The target, a GIY-YIG domain-containing protein from the Microgenomates group: MFYVYLLKSLRDGRYYIGQTQDVVHRLKCHNSGLVLSTRSRRPFVLVGVEKFWTRNDARWFEYSLKEHGDKKKRFIKKMQEKVASGS

The starting binder, a nanobody: EVQLQASGGGFVQPGGSLRLSCAASGYTVSTNAVGWFRQAPGKEREFVSAIFSGSDDDTYYADSVKGRFTISRDNSKNTVYLQMNSLRAEDTATYYCAPFDGLYYYRALRRKAYWGQGTQVTVSS

Co-folded model of the target and the binder:
Amino acid sequence: MFYVYLLKSLRDGRYYIGQTQDVVHRLKCHNSGLVLSTRSRRPFVLVGVEKFWTRNDARWFEYSLKEHGDKKKRFIKKMQEKVASGS
Amino acid sequence: EVQLQASGGGFVQPGGSLRLSCAASGYTVSTNAVGWFRQAPGKEREFVSAIFSGSDDDTYYADSVKGRFTISRDNSKNTVYLQMNSLRAEDTATYYCAPFDGLYYYRALRRKAYWGQGTQVTVSS
């Protein structure tokens, strides 16, 4: 099972999108400073995940979010709506 | 069983101070991160502050509380504190402490009782 995940930086309020097989482990890597690209933006919180059956599907979805700003905005809004429900 | 219990809330006037306590059991604050969160009626729960394991300098604050709030811990009492100074009406909320693992939004989607009872802080003239 492969995941595209959305993080929010508590330092700058901006988002980060990544892909992994293990979201809990990957978030720990981000918050421990082991991911160079996000080290200066710590700490992060997980906003949401999208599940995929294959690595290629997850990579394509992640890529499409990075290349299409409108799709990225919709994805972020979808994940934020899940959090706002408070369930 | 992990329990983090927030206490020390009360009524204060604007400009006043309060110190909140987060007593932990089953969760060692010297080696694990602790976060403070708050929720006002009708608003979403928001991050306030976090202290990470190791150095006391490894602390983080929401912009709205920087310079006014200070997070600290006492390892001998296994307790984390939130010193709140220069309180404002907008700081009125129920305050919660919880393990800070970065999953709190995700856990809020999955667990109604994750946050416990919290402690009420009311800032009013």

The site comprised the target's strand residues Lys8 and Phe44 to Val47, helix residues Val24, Leu27, Asn31 and Val83, and loop residues Leu10 to Asp12, Arg42, Pro43 and Gly86. Numbering runs sequentially along each chain and follows no antibody scheme. All structures and outcomes here were computed, with no assay behind them. Each design carried mutations in the binder and was compared with its parent, the best design up to that point. The starting nanobody had no reliably predicted binding pose.

## Design 1: A113S

A113S added a hydroxyl to Ala113 in CDR3, whose contacts were unknown. Versus the parent, the variant was predicted to be about as good a binder. Its pose was also unresolved, and the mutation was dropped.

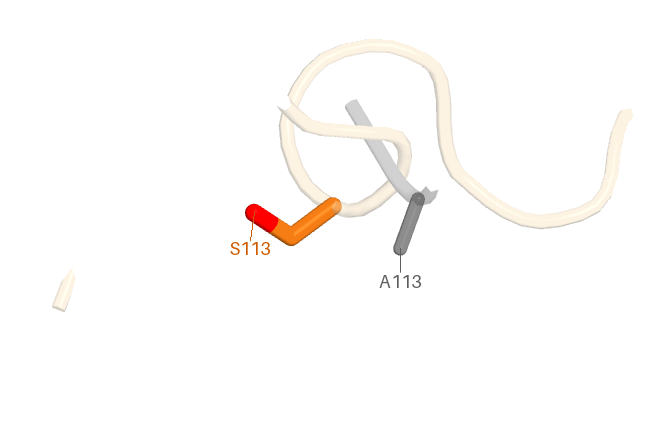
A113S, with the old binder laid onto the new pose, shows the old side chain in gray and the new in orange; target residues, blue in these close-ups, are too distant to appear. Here and below, any dashes link polar atoms that lie close in one sampled model; the discussion ignores those that don't recur across predictions.

## Design 2: F52M

F52M exchanged Phe52 in CDR2, likewise without assignable contacts, for flexible methionine. The computed affinity came out about even with the parent's. No dependable pose emerged, so the starting sequence remained the parent.

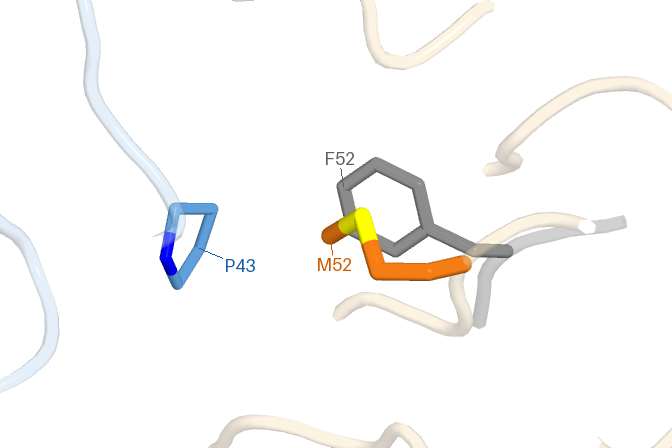
F52M is shown with the target's Pro43.

## Design 3: F100Y

F100Y added a hydroxyl to Phe100 in CDR3, another residue with no known partner. Its effect was to boost predicted binding, and this design became the parent.

A defined pose appeared, with Tyr100 resting against the target's Leu10, Asn31 and Pro43 and hydrogen bonding to the Phe44 backbone. Tyrosine keeps phenylalanine's flat packing surface while adding a polar tip, which may have helped settle the loop in one orientation.

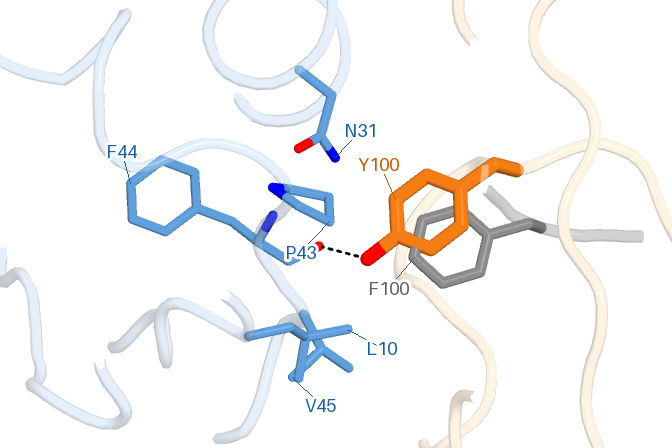
F100Y is shown with the target's Leu10, Asn31, Pro43, Phe44 and Val45.

## Design 4: G102L

G102L placed a branched side chain on Gly102 in CDR3, whose backbone hydrogen bonded to that of the target's Leu46. The model rated the variant as likely looser than the parent, and it was discarded. The pose became uncertain, perhaps because leucine was too bulky where the two backbones met.

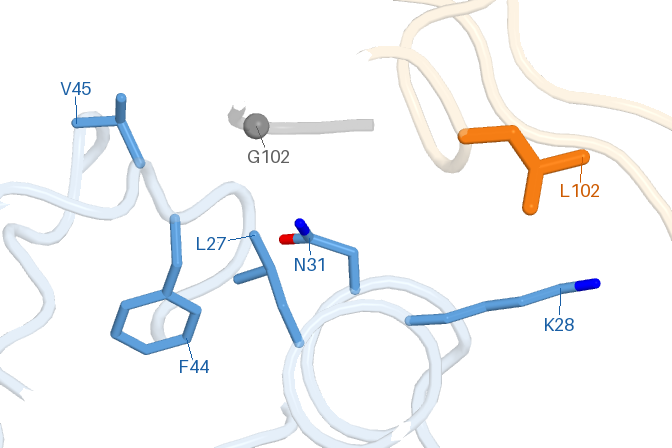
G102L, laid onto the parent's pose, is shown with the target's Leu27, Lys28, Asn31, Phe44 and Val45.

## Design 5: G102P, A108L, A113S

G102P changed the same glycine, while A108L and A113S changed CDR3 alanines with no persistent target contact. This form was predicted to grip the target far more tightly, and all three mutations were carried forward.

Pro102 kept the backbone bond to Leu46 and packed against the target's Leu27 and Val45, while Leu108 and Ser113 made no lasting contact. The pose shifted. Framework Tyr60 left the target's Arg11 and hydrogen bonded to the Asn31 backbone, and framework Asp63 formed a salt bridge with Arg11. The binder's Tyr100 lost its contact with Pro43 and its bond to Phe44.

Proline's compact ring plausibly stiffened the loop while adding nonpolar contact, but its contribution was not separated from those of the other mutations.

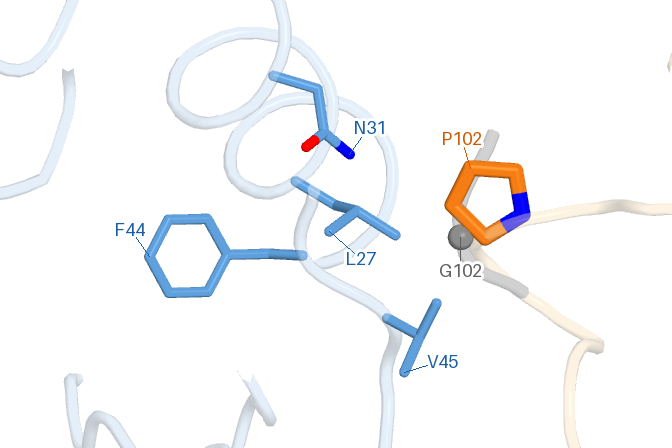
G102P is shown with the target's Leu27, Asn31, Phe44 and Val45.

## Design 6: R110L

R110L replaced Arg110 in CDR3, which hydrogen bonded to the backbone of the target's Val83 and lay against Gly86. Versus the parent, the variant was a much weaker binder in the prediction and was not kept.

Leu110 packed on the target's Val83 and Ala84 but could not supply the hydrogen bond. The binder's Tyr100 regained its bond to Phe44, while Tyr60 lost its bond to Asn31. Nonpolar contact apparently could not replace arginine's long, polar reach.

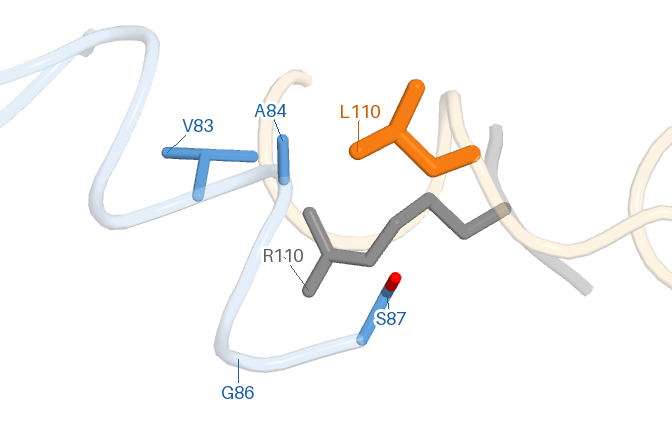
R110L is shown with the target's Val83, Ala84, Gly86 and Ser87.

## Design 7: R110A

R110A cut the same arginine, the partner of Val83 and Gly86, back to a methyl group. The modelled affinity came out far behind the parent's. Ala110 had no lasting contact, and a new hydrogen bond from the binder's Tyr106 to the target's Lys8 did not compensate. Both substitutions suggested that arginine's hold on the target backbone mattered, and Arg110 stayed.

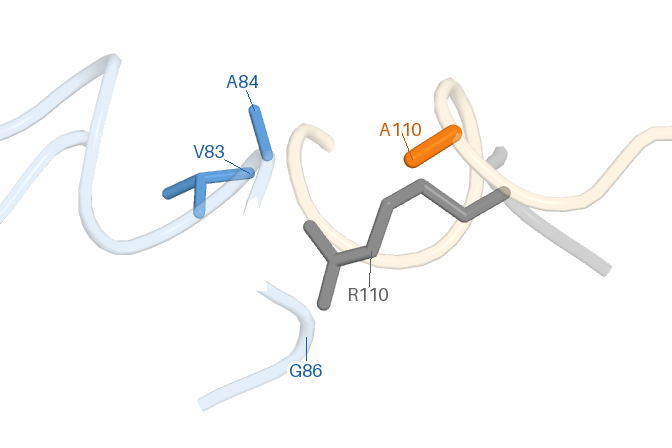
R110A is shown with the target's Val83, Ala84 and Gly86.

## Design 8: Y106I

Y106I replaced Tyr106 in CDR3, which lay across the target's Val45, Leu46, Val47 and Val83. The mutation sharply reduced predicted binding and was rejected. No reliable pose remained. Although hydrophobic, isoleucine probably lacked the reach and breadth to span strand and helix as the ring had.

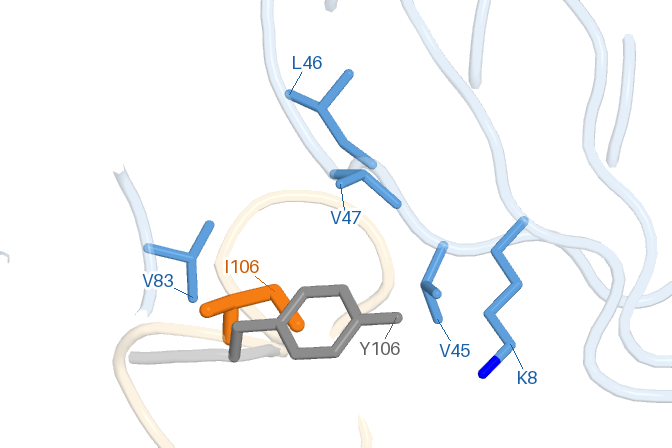
Y106I is shown with the target's Lys8, Val45, Leu46, Val47 and Val83.

## Design 9: L103Y, Y105F, R110E

Three CDR3 residues changed together. L103Y enlarged Leu103, which touched the target's Val24 and Leu27. Y105F removed the hydroxyl from Tyr105, which touched Leu10 and Val45, and R110E reversed the charge beside Val83.

The variant was computed to be far looser, and the parent stood. The pose was unresolved. Glutamate cannot ordinarily donate a hydrogen bond to a backbone carbonyl, making it a plausible cause, though not an isolated one.

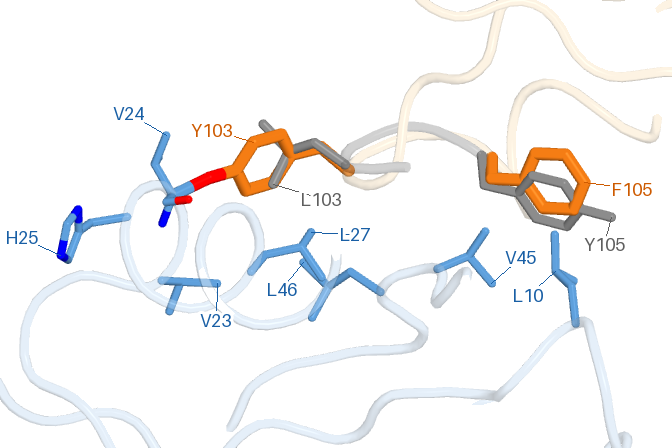
L103Y and Y105F are shown with target residues including Leu10, Val24, Leu27 and Val45.

## Design 10: L103S

L103S put a small polar residue in place of the leucine against the target's Val24 and Leu27. This form was predicted to grip far less tightly and was set aside. It had no clear pose, probably because serine left that hydrophobic helix face poorly covered.

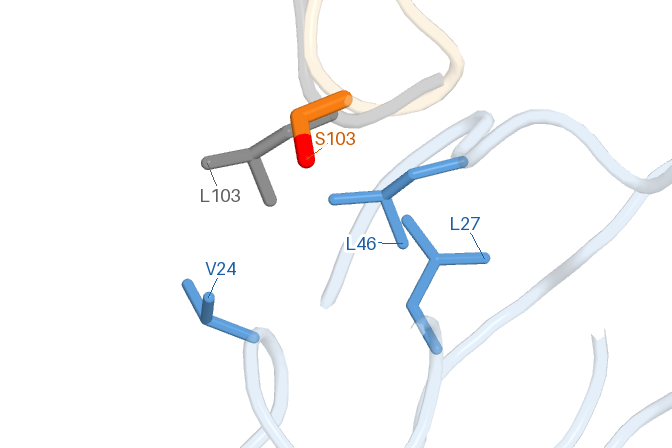
L103S is shown with the target's Val24, Leu27 and Leu46.

## Design 11: V29S, Y105F, R110L

V29S changed a CDR1 valine with no regular target contact. Y105F and R110L altered the residues against the target's Leu10 and Val45, and Val83 and Gly86, respectively. Versus the parent, the variant was expected to bind much more weakly and was dropped. Its pose was uncertain. R110L had been costly alone, so the result said little about the other mutations.

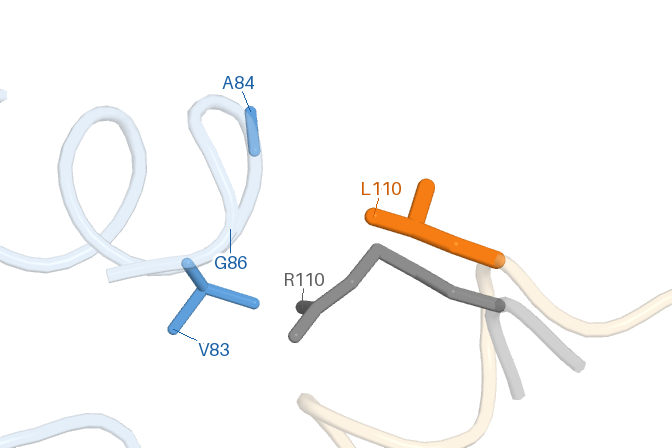
R110L is shown with the target's Val83, Ala84 and Gly86.

## Design 12: L103G, Y106L, R110A

L103G removed the side chain facing the target's Val24 and Leu27, Y106L replaced the ring spanning Val45 to Val47 and Val83, and R110A removed the donor to the Val83 backbone. The predicted affinity fell far behind, leaving the parent unchanged. No dependable pose was found. Each position had already proved sensitive alone, and all three may have contributed.

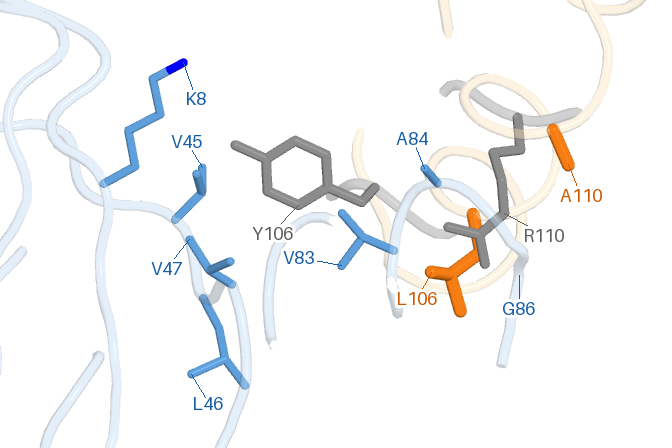
Y106L and R110A, laid onto the parent's pose, are shown with target residues including Val45, Leu46, Val47, Val83 and Gly86.

## Design 13: Y100R, L103F, Y105D

Y100R and Y105D put charges in place of the tyrosines packed on the target's Leu10 and Val45, while L103F enlarged the leucine against Val24 and Leu27. Together they greatly reduced modelled binding and were discarded. The pose was undefined. Burying charge against nonpolar side chains costs hydration, a likely explanation, although the mutations were not separated.

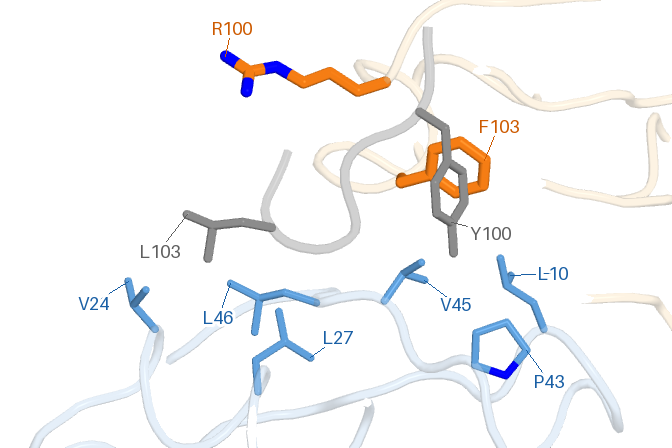
L103F and Y100R, laid onto the parent's pose, are shown with target residues including Leu10, Val24, Leu27 and Val45.

## Design 14: L103H, Y105L, R110K

L103H brought a polar ring to the position facing the target's Val24 and Leu27. Y105L removed the ring on Leu10 and Val45, and R110K shortened the cation at Val83. The model rated the variant far looser, and it was not kept. No credible pose remained. Retaining the positive charge was insufficient in this combination, though lysine alone went untested.

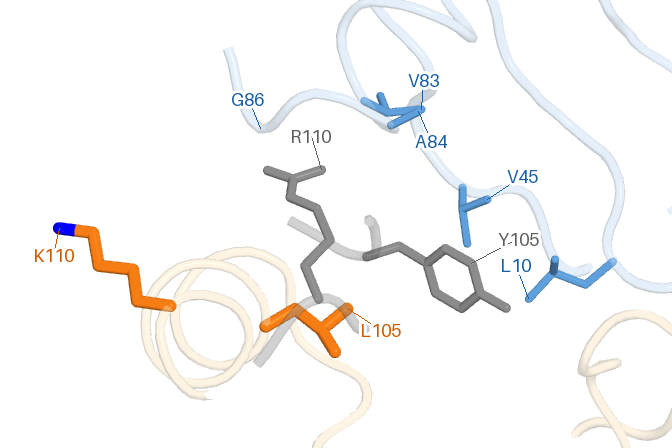
R110K and Y105L, laid onto the parent's pose, are shown with the target's Leu10, Val45, Val83, Ala84 and Gly86.

## Design 15: F52M

F52M was now made in a parent with a defined pose, where Phe52 had no sustained target contact. This form was predicted to grip more tightly and became the parent.

Met52 also made no sustained contact, and the binder's Tyr100 lost its packing on Val45. The contacts did not explain the gain. The same mutation had been neutral in design 2, so its effect appeared to depend on the surrounding sequence.

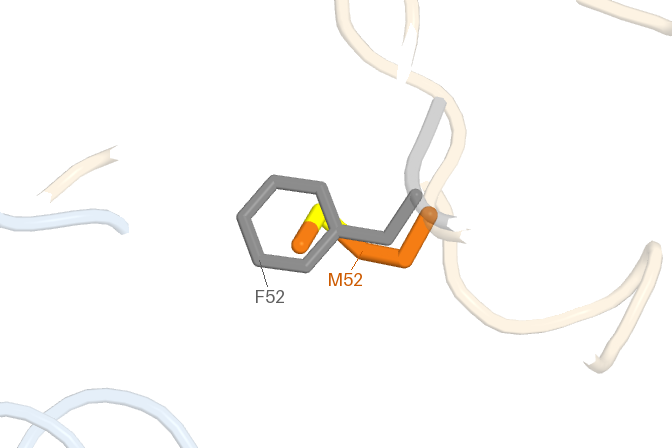
F52M is shown with no target residue near enough to be drawn.

## Design 16: Y100N

Y100N replaced the tyrosine that still packed on the target's Leu10. Versus the parent, the variant was predicted to be a much weaker binder and was rejected. The pose became unreliable. Asparagine can hydrogen bond but offers little nonpolar surface, suggesting that the ring mattered along with the hydroxyl that distinguished tyrosine from the original phenylalanine.

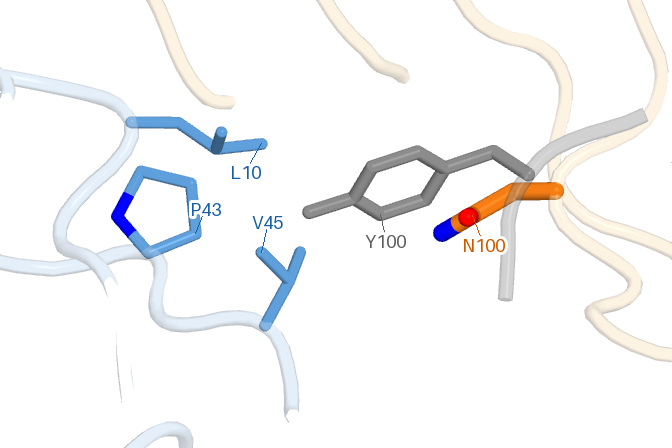
Y100N, laid onto the parent's pose, is shown with the target's Leu10, Pro43 and Val45.

## Design 17: Y105Q

Y105Q exchanged the ring on the target's Leu10 and Val45 for a flexible amide. The computed affinity came out far behind the parent's, and Tyr105 was retained. The variant had no settled pose, and glutamine was presumably too narrow and polar to cover those aliphatic side chains.

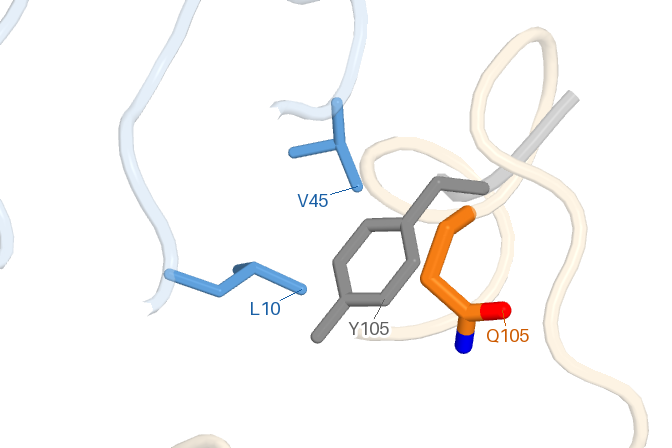
Y105Q is shown with the target's Leu10 and Val45.

## Design 18: P102S, L103Y, Y106D

P102S replaced the proline against the target's Leu27, Val45 and Leu46, and L103Y enlarged the leucine on Val24 and Leu27. Y106D put a carboxylate in place of the ring spanning Val45 to Val47 and Val83. The combination greatly reduced predicted binding and was dropped.

A pose persisted. Ser102 kept proline's contacts and added hydrogen bonds to the target's Asn31 and Phe44 backbone, while Tyr103 extended its packing to Val23 and Leu46. The binder's Arg110 gained packing and a backbone hydrogen bond at Ala84. However, Asp106 touched only Val83, and framework Phe47 lost the target's Pro43. Uncovering the hydrophobic strand may have outweighed the added contacts, although no mutation was isolated.

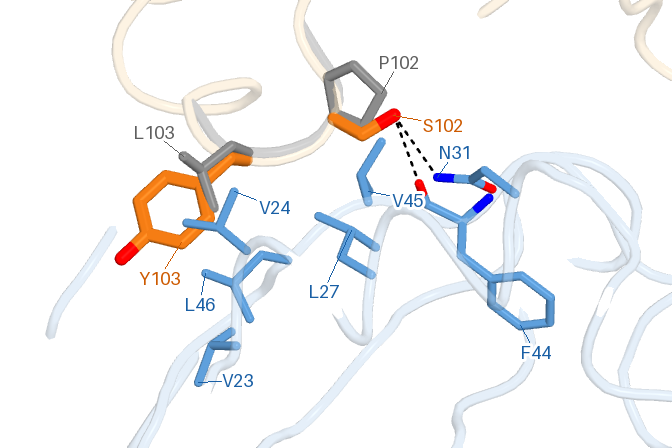
P102S and L103Y are shown with target residues including Val23, Val24, Leu27, Asn31, Phe44 and Leu46.

## Design 19: Y100V, Y105V, Y106W

Y100V and Y105V shrank the tyrosines on the target's Leu10, the latter also touching Val45, while Y106W enlarged the ring over Val45 to Val47 and Val83. The variant was modelled as far looser and was discarded. It lacked a reliable pose. All the replacements were hydrophobic, so shape probably mattered as well, though tryptophan's own effect remained unknown.

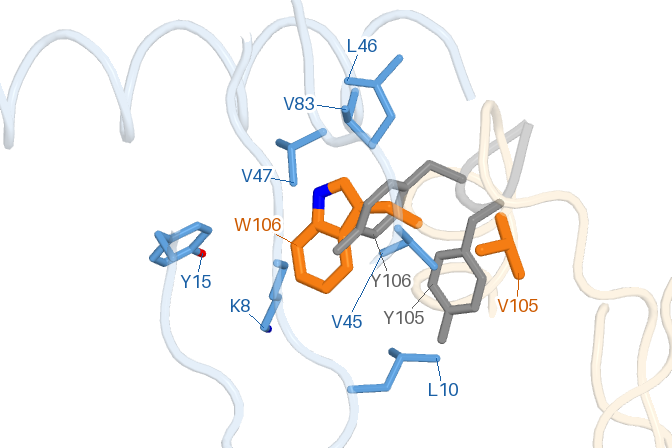
Y106W and Y105V are shown with target residues including Lys8, Leu10, Val45, Val47 and Val83.

## The resulting binder

The best was design 15, which carried F52M, F100Y, G102P, A108L and A113S. It had a confidently modelled interface and was predicted to bind far better than the starting nanobody.

Its sequence: EVQLQASGGGFVQPGGSLRLSCAASGYTVSTNAVGWFRQAPGKEREFVSAIMSGSDDDTYYADSVKGRFTISRDNSKNTVYLQMNSLRAEDTATYYCAPYDPLYYYRLLRRKSYWGQGTQVTVSS

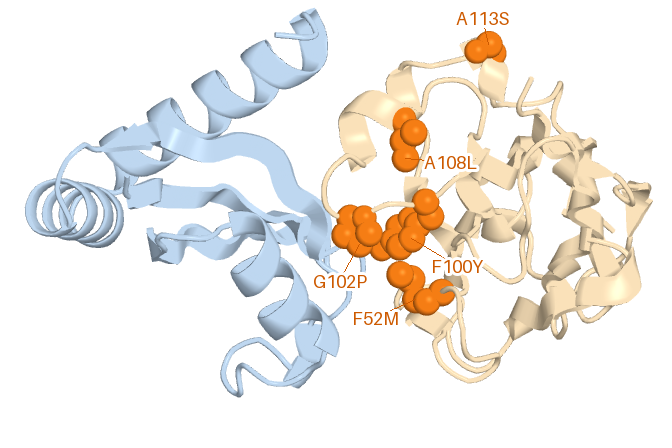
The final complex is shown with the target in pale blue, the binder in pale orange and the side chains that differ from the start as orange spheres.

The predictions favored a CDR3 that covered the target's hydrophobic surface and bonded to its backbone. Tyrosines at binder positions 100, 105 and 106 covered Leu10, Val45 to Val47, and Val83, while Leu103 met Val24 and Leu27. Compact Pro102 sat at the backbone pairing with Leu46, and Arg110 reached the Val83 backbone.

The framework supported this arrangement. Phe47 packed on the target's Leu10 and Pro43, and Tyr60 packed on Arg42 and Pro43 while bonding to the Asn31 backbone. Asp63 paired with the target's Arg11, although the binder's Lys66 left a like charge nearby. Methionine was preferred at 52 for reasons the contacts did not reveal.

The predictions argued against leucine at 102, smaller polar residues at 100, 103 or 105, an aliphatic substitute for the ring at 106, and nonpolar replacements for Arg110. Charges on the hydrophobic surface also fared poorly, though they were tried only in combinations. Above all, the predictions favored keeping that surface covered by side chains of the right shape.